The target was Endonuclease III from Flavobacterium.

Target sequence: MNIEKLIHARKLIDFIENEINLELIPSNNCPYDNHIGALFTDIILQAGLNYKHIVSPRVNSVYHNYPEANTVKNFFNLIEADGLENIIQWKHEIKLKRIIDLINFCLKNEIDSTEELKFFLLQEDNKKEFLSINGIGSKTYDYLLKLMNVDTIAVDRHIFSFLEKAGIEARDYHFSKGIVEFAADIMNVSRRSIDYSIWTYMAYTEKKGSNQTVLEF

Starting minibinder: MESRFEAFRELLESLIEAADDPEVRRVLQDLLLLMIRRAKDRDFEEFLEEMESELREFARSGSVSPEARRALEELAEEVREALKEIRRRRRR

Predicted starting complex, target first:
Amino acid sequence: MNIEKLIHARKLIDFIENEINLELIPSNNCPYDNHIGALFTDIILQAGLNYKHIVSPRVNSVYHNYPEANTVKNFFNLIEADGLENIIQWKHEIKLKRIIDLINFCLKNEIDSTEELKFFLLQEDNKKEFLSINGIGSKTYDYLLKLMNVDTIAVDRHIFSFLEKAGIEARDYHFSKGIVEFAADIMNVSRRSIDYSIWTYMAYTEKKGSNQTVLEF
Amino acid sequence: MESRFEAFRELLESLIEAADDPEVRRVLQDLLLLMIRRAKDRDFEEFLEEMESELREFARSGSVSPEARRALEELAEEVREALKEIRRRRRR
Repeated sequence: MNIEKLIHARKLIDFIENEINLELIPSNNCPYDNHIGALFTDIILQAGLNYKHIVSPRVNSVYHNYPEANTVKNFFNLIEADGLENIIQWKHEIKLKRIIDLINFCLKNEIDSTEELKFFLLQEDNKKEFLSINGIGSKTYDYLLKLMNVDTIAVDRHIFSFLEKAGIEARDYHFSKGIVEFAADIMNVSRRSIDYSIWTYMAYTEKKGSNQTVLEF
Repeated sequence: MESRFEAFRELLESLIEAADDPEVRRVLQDLLLLMIRRAKDRDFEEFLEEMESELREFARSGSVSPEARRALEELAEEVREALKEIRRRRRR
């Protein structure tokens, strides 16, 4: 398993450095890494929605309009008073329920602050309990840690597509994550940097594929 | 633990210099870089467990020369001995 990942990681590095000459971009820290409401809104809404036009405005609205929602208990109390759909400006029950399930997970485990959440989730047994929440998978776990400024990779369709472009079979989440982790480590770059750089490259490629005549800035 | 890591690094470097097969040499070079980056990682013991198994599997693959196979098996044994030492020190 590890040797196969090493072989694929070398292929990925060669693709990055020799075939497309991708410049790796440093990743910036998340400004709302201390805000439970913003974090939970981000990680739940980002699945299957346009981030720039739909997710980001709602996350920013929660962060700036509800500074008190910085802890689990405060966010819970705010939801009881104002209604979750009003706070995050989202009406569909599936995502609302998933945010409530996250809050209940935290309350059950006596987690209140984002620092408590980060410490809790970095323990392997606690990670397994988090992943047992309905609708919560490895991508959501890694993405939450990434937003809390942990050096990790959240594998999404951009990562899978990038690996395919490099001629690497995107087998499953953990195998694909391992390949990119090995590549980052070998290249001596942060996992956050390679993750962000791949995302940026694939987002640009998707726009170019729409046949827009706008200049590429 | 650091002295055992240094012994692994030195052995791996000598295997890289001795490897005739370019693919085996490249794999060993990448493994060395990965070990260096992860030497202080708290899951290093788990990494070594996986590496011992993978090195033995790679040695048996039939895609390596008899010399490379012996070298890979020797490295796998050094990983095993390091794991024994790490576990012994942890109990004390």

Every structure, gain and loss described here was estimated by computation rather than measured.

The first round made the binder substitutions R26->Q and L31->Q in helix 2, where R26 grazed target R10 and L31 rested against target L6. The pair was computed to be unfavorable. No reliable binding pose emerged. Putting a polar amide beside target L6 may have been costly, though neither change was tested alone.

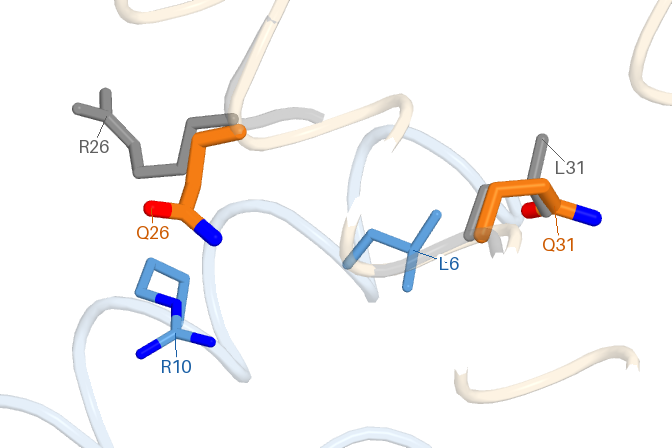
R26->Q and L31->Q near target L6 and R10, with old side chains in gray, new ones in orange and target residues in blue. Each close-up shows one of several predicted models, with close polar atoms joined by dashes; the text follows the consensus of the predictions, so the two can differ.

Round 2 tried R38->A, removing a helix 2 arginine that lay against target F182 and formed a salt bridge with target D185, close to the like charge of target R191. The modelled interface deteriorated sharply, and the binder could not be placed with confidence. Losing the charge pair and packing probably outweighed any relief from repulsion.

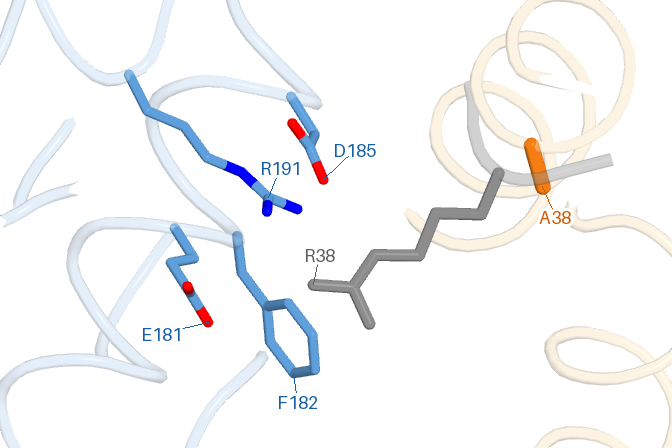
R38->A beside target E181, F182, D185 and R191.

Round 3 combined L34->Q, R38->I and R42->K. Binder L34 and R38 both contacted target F182 and D185, while R42, in a loop, hydrogen-bonded to the backbone of target L122. By the score, this was far inferior to the parent sequence. With three changes and no dependable pose, the cause stayed open, although disturbing two neighbors of the same target patch was a plausible one.

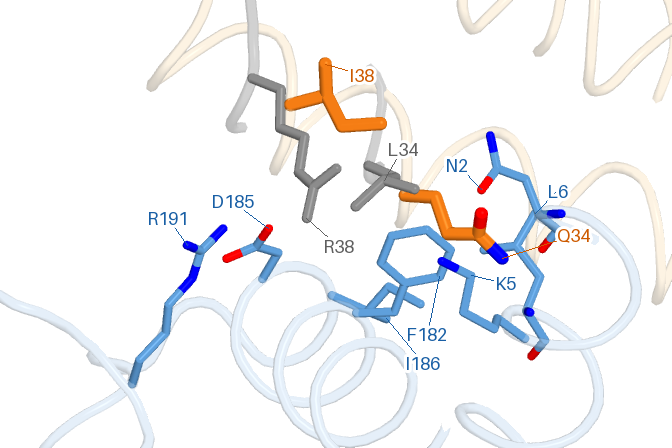
R38->I and L34->Q laid onto the earlier pose, with target N2, K5, L6, F182, D185, I186 and R191.

In round 4, D30->L replaced a helix 2 aspartate that paired with target R10 and touched target L6 and I186. It was computed to be strongly unfavorable, leaving no convincing arrangement of the two chains. Leucine might suit those hydrophobic neighbors, but it cannot balance arginine's charge, which suggested that the salt bridge mattered more.

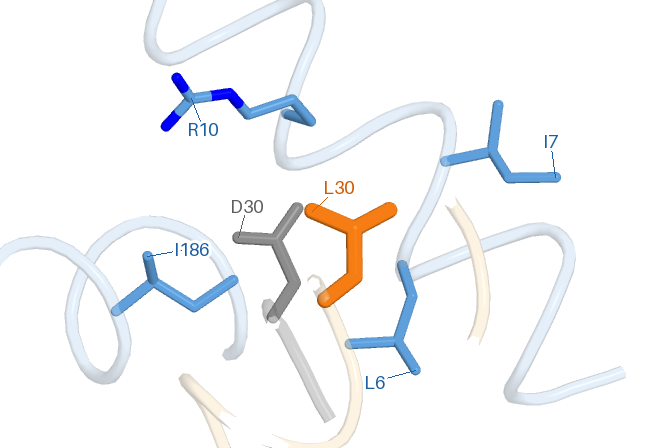
D30->L among target L6, I7, R10 and I186.

Round 5 used R38->F, putting an aromatic ring where arginine had met target F182 and D185. The result was far inferior by the score, and the binding geometry was uncertain. Any opportunity for ring stacking apparently could not replace the polar interaction with target D185.

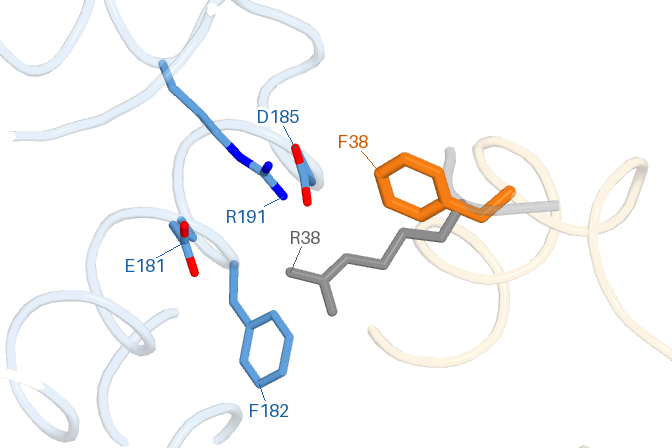
R38->F with target E181, F182, D185 and R191.

Round 6 paired R26->Q with L33->A in helix 2. The arginine had brushed target R10, and the leucine had leaned on target I186. The modelled interface improved, and this variant became the parent sequence. Binder Q26 now packed against target R10, while A33 still reached target I186. Binder R37 also traded a hydrogen bond to target N188 for a salt bridge with target D151. Removing a positive charge near target R10 may have helped, as may a smaller side chain at binder position 33, but the effects were not separated. The result also cast suspicion on L31->Q in round 1.

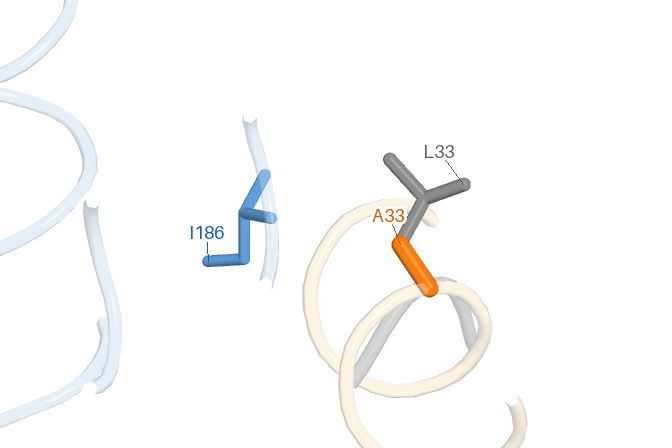
L33->A next to target I186.

Round 7 turned to helix 3 with E54->I. The glutamate had touched target M1 and N2 and hydrogen-bonded to the backbone of target I3. The substitution was computed to be favorable and was carried forward. Binder I54 sat against target N2 and F182, and its neighbors found new partners: E50 formed a salt bridge with target K5, S53 a hydrogen bond with target N2, and E57 another with the backbone of target M1. A hydrophobic side chain probably seated the helix better on this partly nonpolar surface.

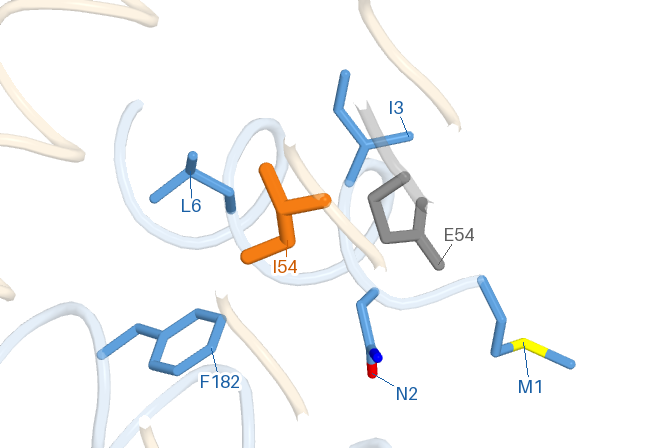
E54->I with target M1, N2, I3, L6 and F182.

Round 8 introduced D30->R and D41->N, replacing helix 2 aspartates that formed salt bridges with target R10 and R191, respectively. The modelled interface deteriorated severely, and no trustworthy pose remained. An arginine facing target R10 would be expected to repel it, although neutralizing binder D41 could have contributed.

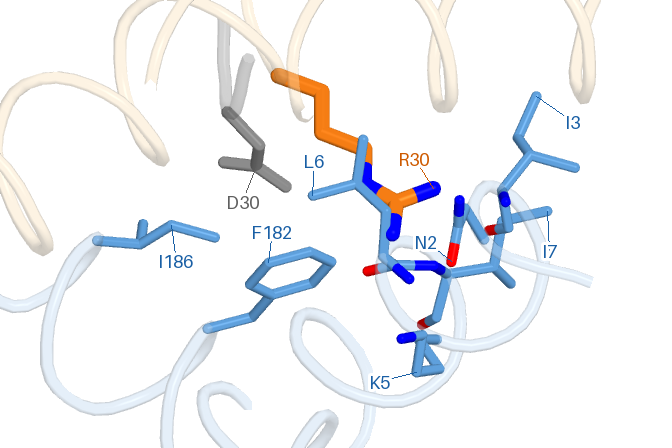
D30->R laid onto the earlier pose, with target N2, I3, K5, L6, I7, F182 and I186.

Round 9 tested E57->H in helix 3, where the glutamate contacted target I3 and hydrogen-bonded to the backbones of target M1 and I3. The variant was inferior to the parent sequence by the score. Histidine kept the packing on target I3 but neither hydrogen bond. Binder E50 gained contact with target N2, while S53 lost its bond to that residue and I54 left target F182. Histidine was probably a poorer partner for the target's backbone here and may have shifted the helix.

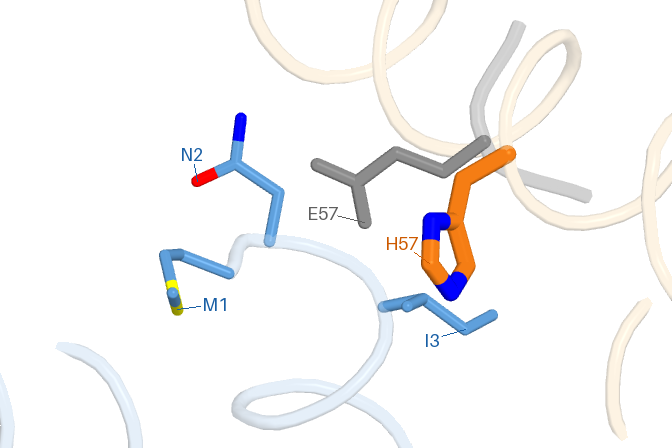
E57->H beside target M1, N2 and I3.

In round 10, V27->I accompanied R38->H. Binder V27, in helix 2, only skimmed target L6, and R38 still engaged target F182 and D185. Together they were computed to be unfavorable. Binder I27 likewise only skimmed target L6, while H38 hydrogen-bonded to target D185 without the salt bridge or the packing on target F182. Binder L31 gained contact with target L6, D41 lost its bridge to target R191, and E57 swapped its hydrogen bond to target M1 for packing. Histidine seemed to preserve only part of arginine's role.

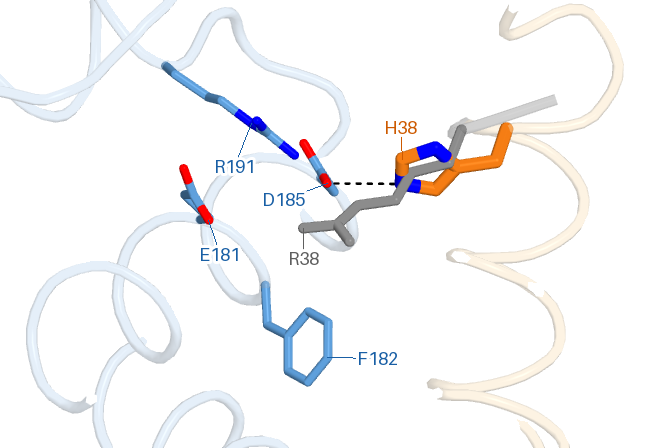
R38->H near target E181, F182, D185 and R191.

Round 11 made D43->L, E57->A and F58->A in helix 3. Binder D43 had paired with target R191, E57 had bonded to the backbones of target M1 and I3, and both E57 and F58 had packed against target I3. The combination was superior by the score and became the parent sequence. Binder L43 had no consistent contact, A57 still met target I3, and A58 just grazed it. Elsewhere, binder V27 reached target I3, L34 reached target L6, and R37 hydrogen-bonded to the backbone of target A184, although D41 lost target R191 and I54 lost target F182. Smaller side chains may have let helix 2 settle closer, but no single substitution could be credited.

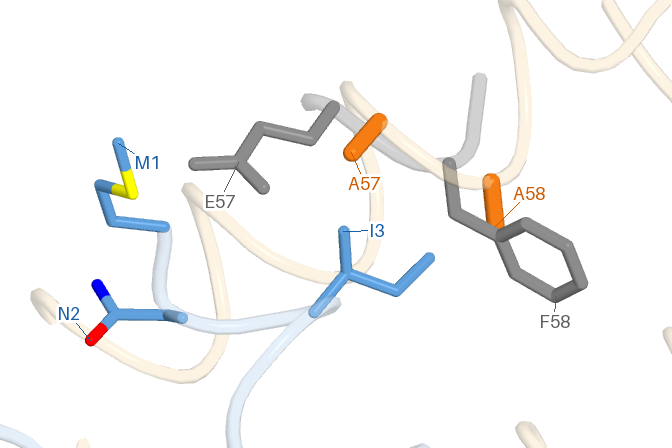
E57->A and F58->A beside target M1, N2 and I3.

Round 12 brought together L31->N, R38->L and A58->Y. Binder L31 and A58 made only glancing contact with target L6 and I3, respectively, whereas R38 held target F182 and D185. The modelled interface deteriorated greatly, with no credible pose. This fitted the earlier nonpolar replacements of binder R38, though the other changes may have added to the damage.

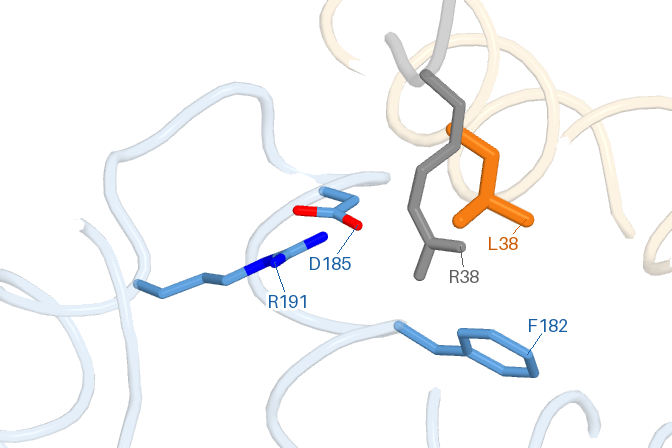
R38->L laid onto the earlier pose, with target F182, D185 and R191.

Round 13 combined R38->P, E50->K and S53->N. Besides the arginine's contacts with target F182 and D185, binder E50 had paired with target K5 and touched target N2 and F182, and S53 had hydrogen-bonded to target N2. The set was computed to be highly unfavorable, and the binder's position was unresolved. Proline could have distorted helix 2, and lysine could have repelled target K5.

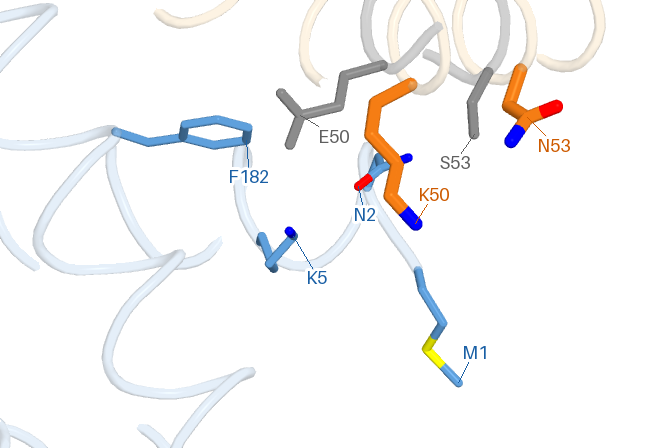
E50->K and S53->N laid onto the earlier pose, with target M1, N2, K5 and F182.

Round 14 tried D30->G, deleting the side chain that bridged to target R10 and touched target L6 and I186. By the score it was far inferior, and no reliable complex was predicted. Glycine can weaken a helix, but leucine and arginine had also fared badly here, so the missing carboxylate was the simplest shared explanation.

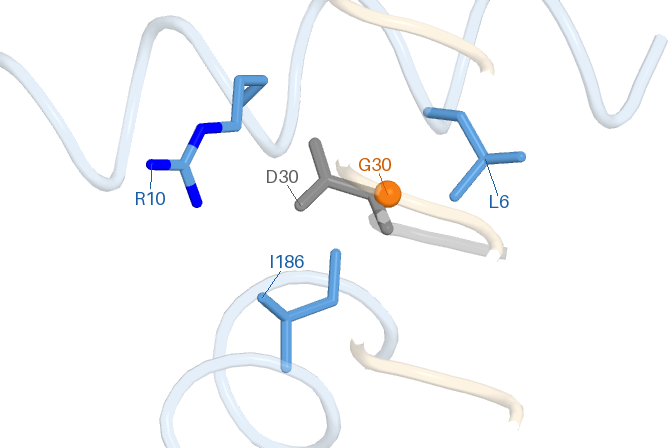
D30->G with target L6, R10 and I186.

Round 15 made R38->K, K40->R and I54->E. Binder R38 contacted target F182 and D185, K40 in helix 2 lightly touched target N188, and I54 nestled against target N2, I3 and L6. The modelled interface deteriorated substantially. Binder K38 kept the salt bridge but lost target F182, R40 hydrogen-bonded to target N188, and E54 lay against target M1 and N2. Binder E50 lost target N2 and K5, and V27 lost target I3, though L31 and A58 gained packing on target L6 and I3. Returning a charge to a hydrophobic patch and losing arginine's packing were both plausible causes.

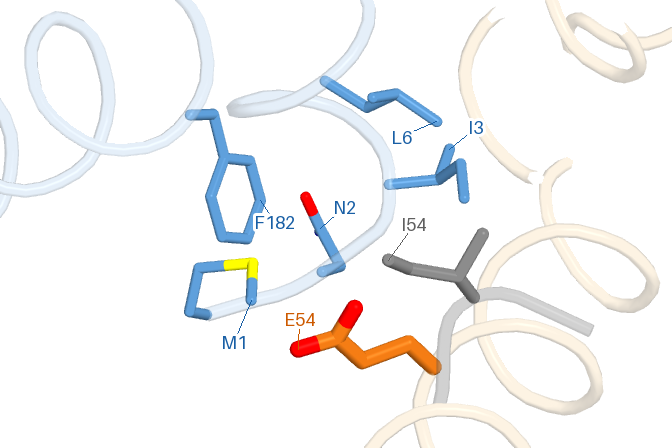
I54->E among target M1, N2, I3, L6 and F182.

The best design came from round 11. It carried R26->Q, L33->A, D43->L, I54 in place of E54, E57->A and F58->A, and was far superior to the start by the score.

Final sequence: MESRFEAFRELLESLIEAADDPEVRQVLQDLLALMIRRAKDRLFEEFLEEMESILRAAARSGSVSPEARRALEELAEEVREALKEIRRRRRR

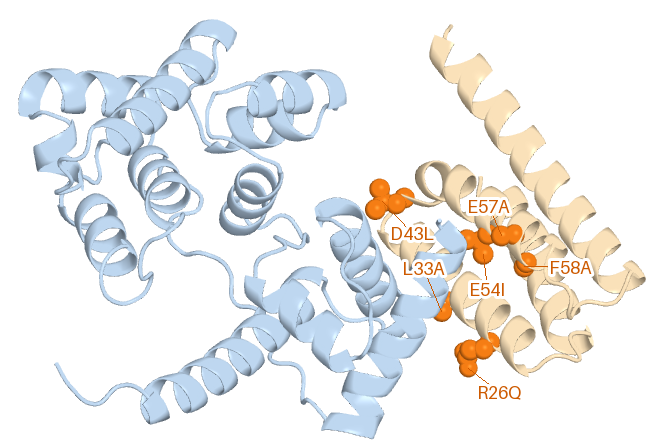
The final complex, with the target in pale blue, the binder in pale orange and side chains that differ from the start as orange spheres.

The predictions favored two charged anchors on binder helix 2: D30 facing target R10, and R38 pairing with target D185 while lying against target F182. Every variant that replaced either lost ground. Between them, binder L34 covered target L6, F182 and I186, and R37 bridged to target D151 and D185, although neither was tested alone. On helix 3, hydrophobic I54 was favored against target N2, I3 and L6, accompanied by an acidic E50 near target K5 and a hydrogen-bonding S53 near target N2. Neutral Q26 and alanines at binder positions 33, 57 and 58 were favored in combination. The models argued against losing either anchor or restoring glutamate at binder position 54 and, less certainly, against a polar residue at binder position 31 or positive charges facing target R10 and K5.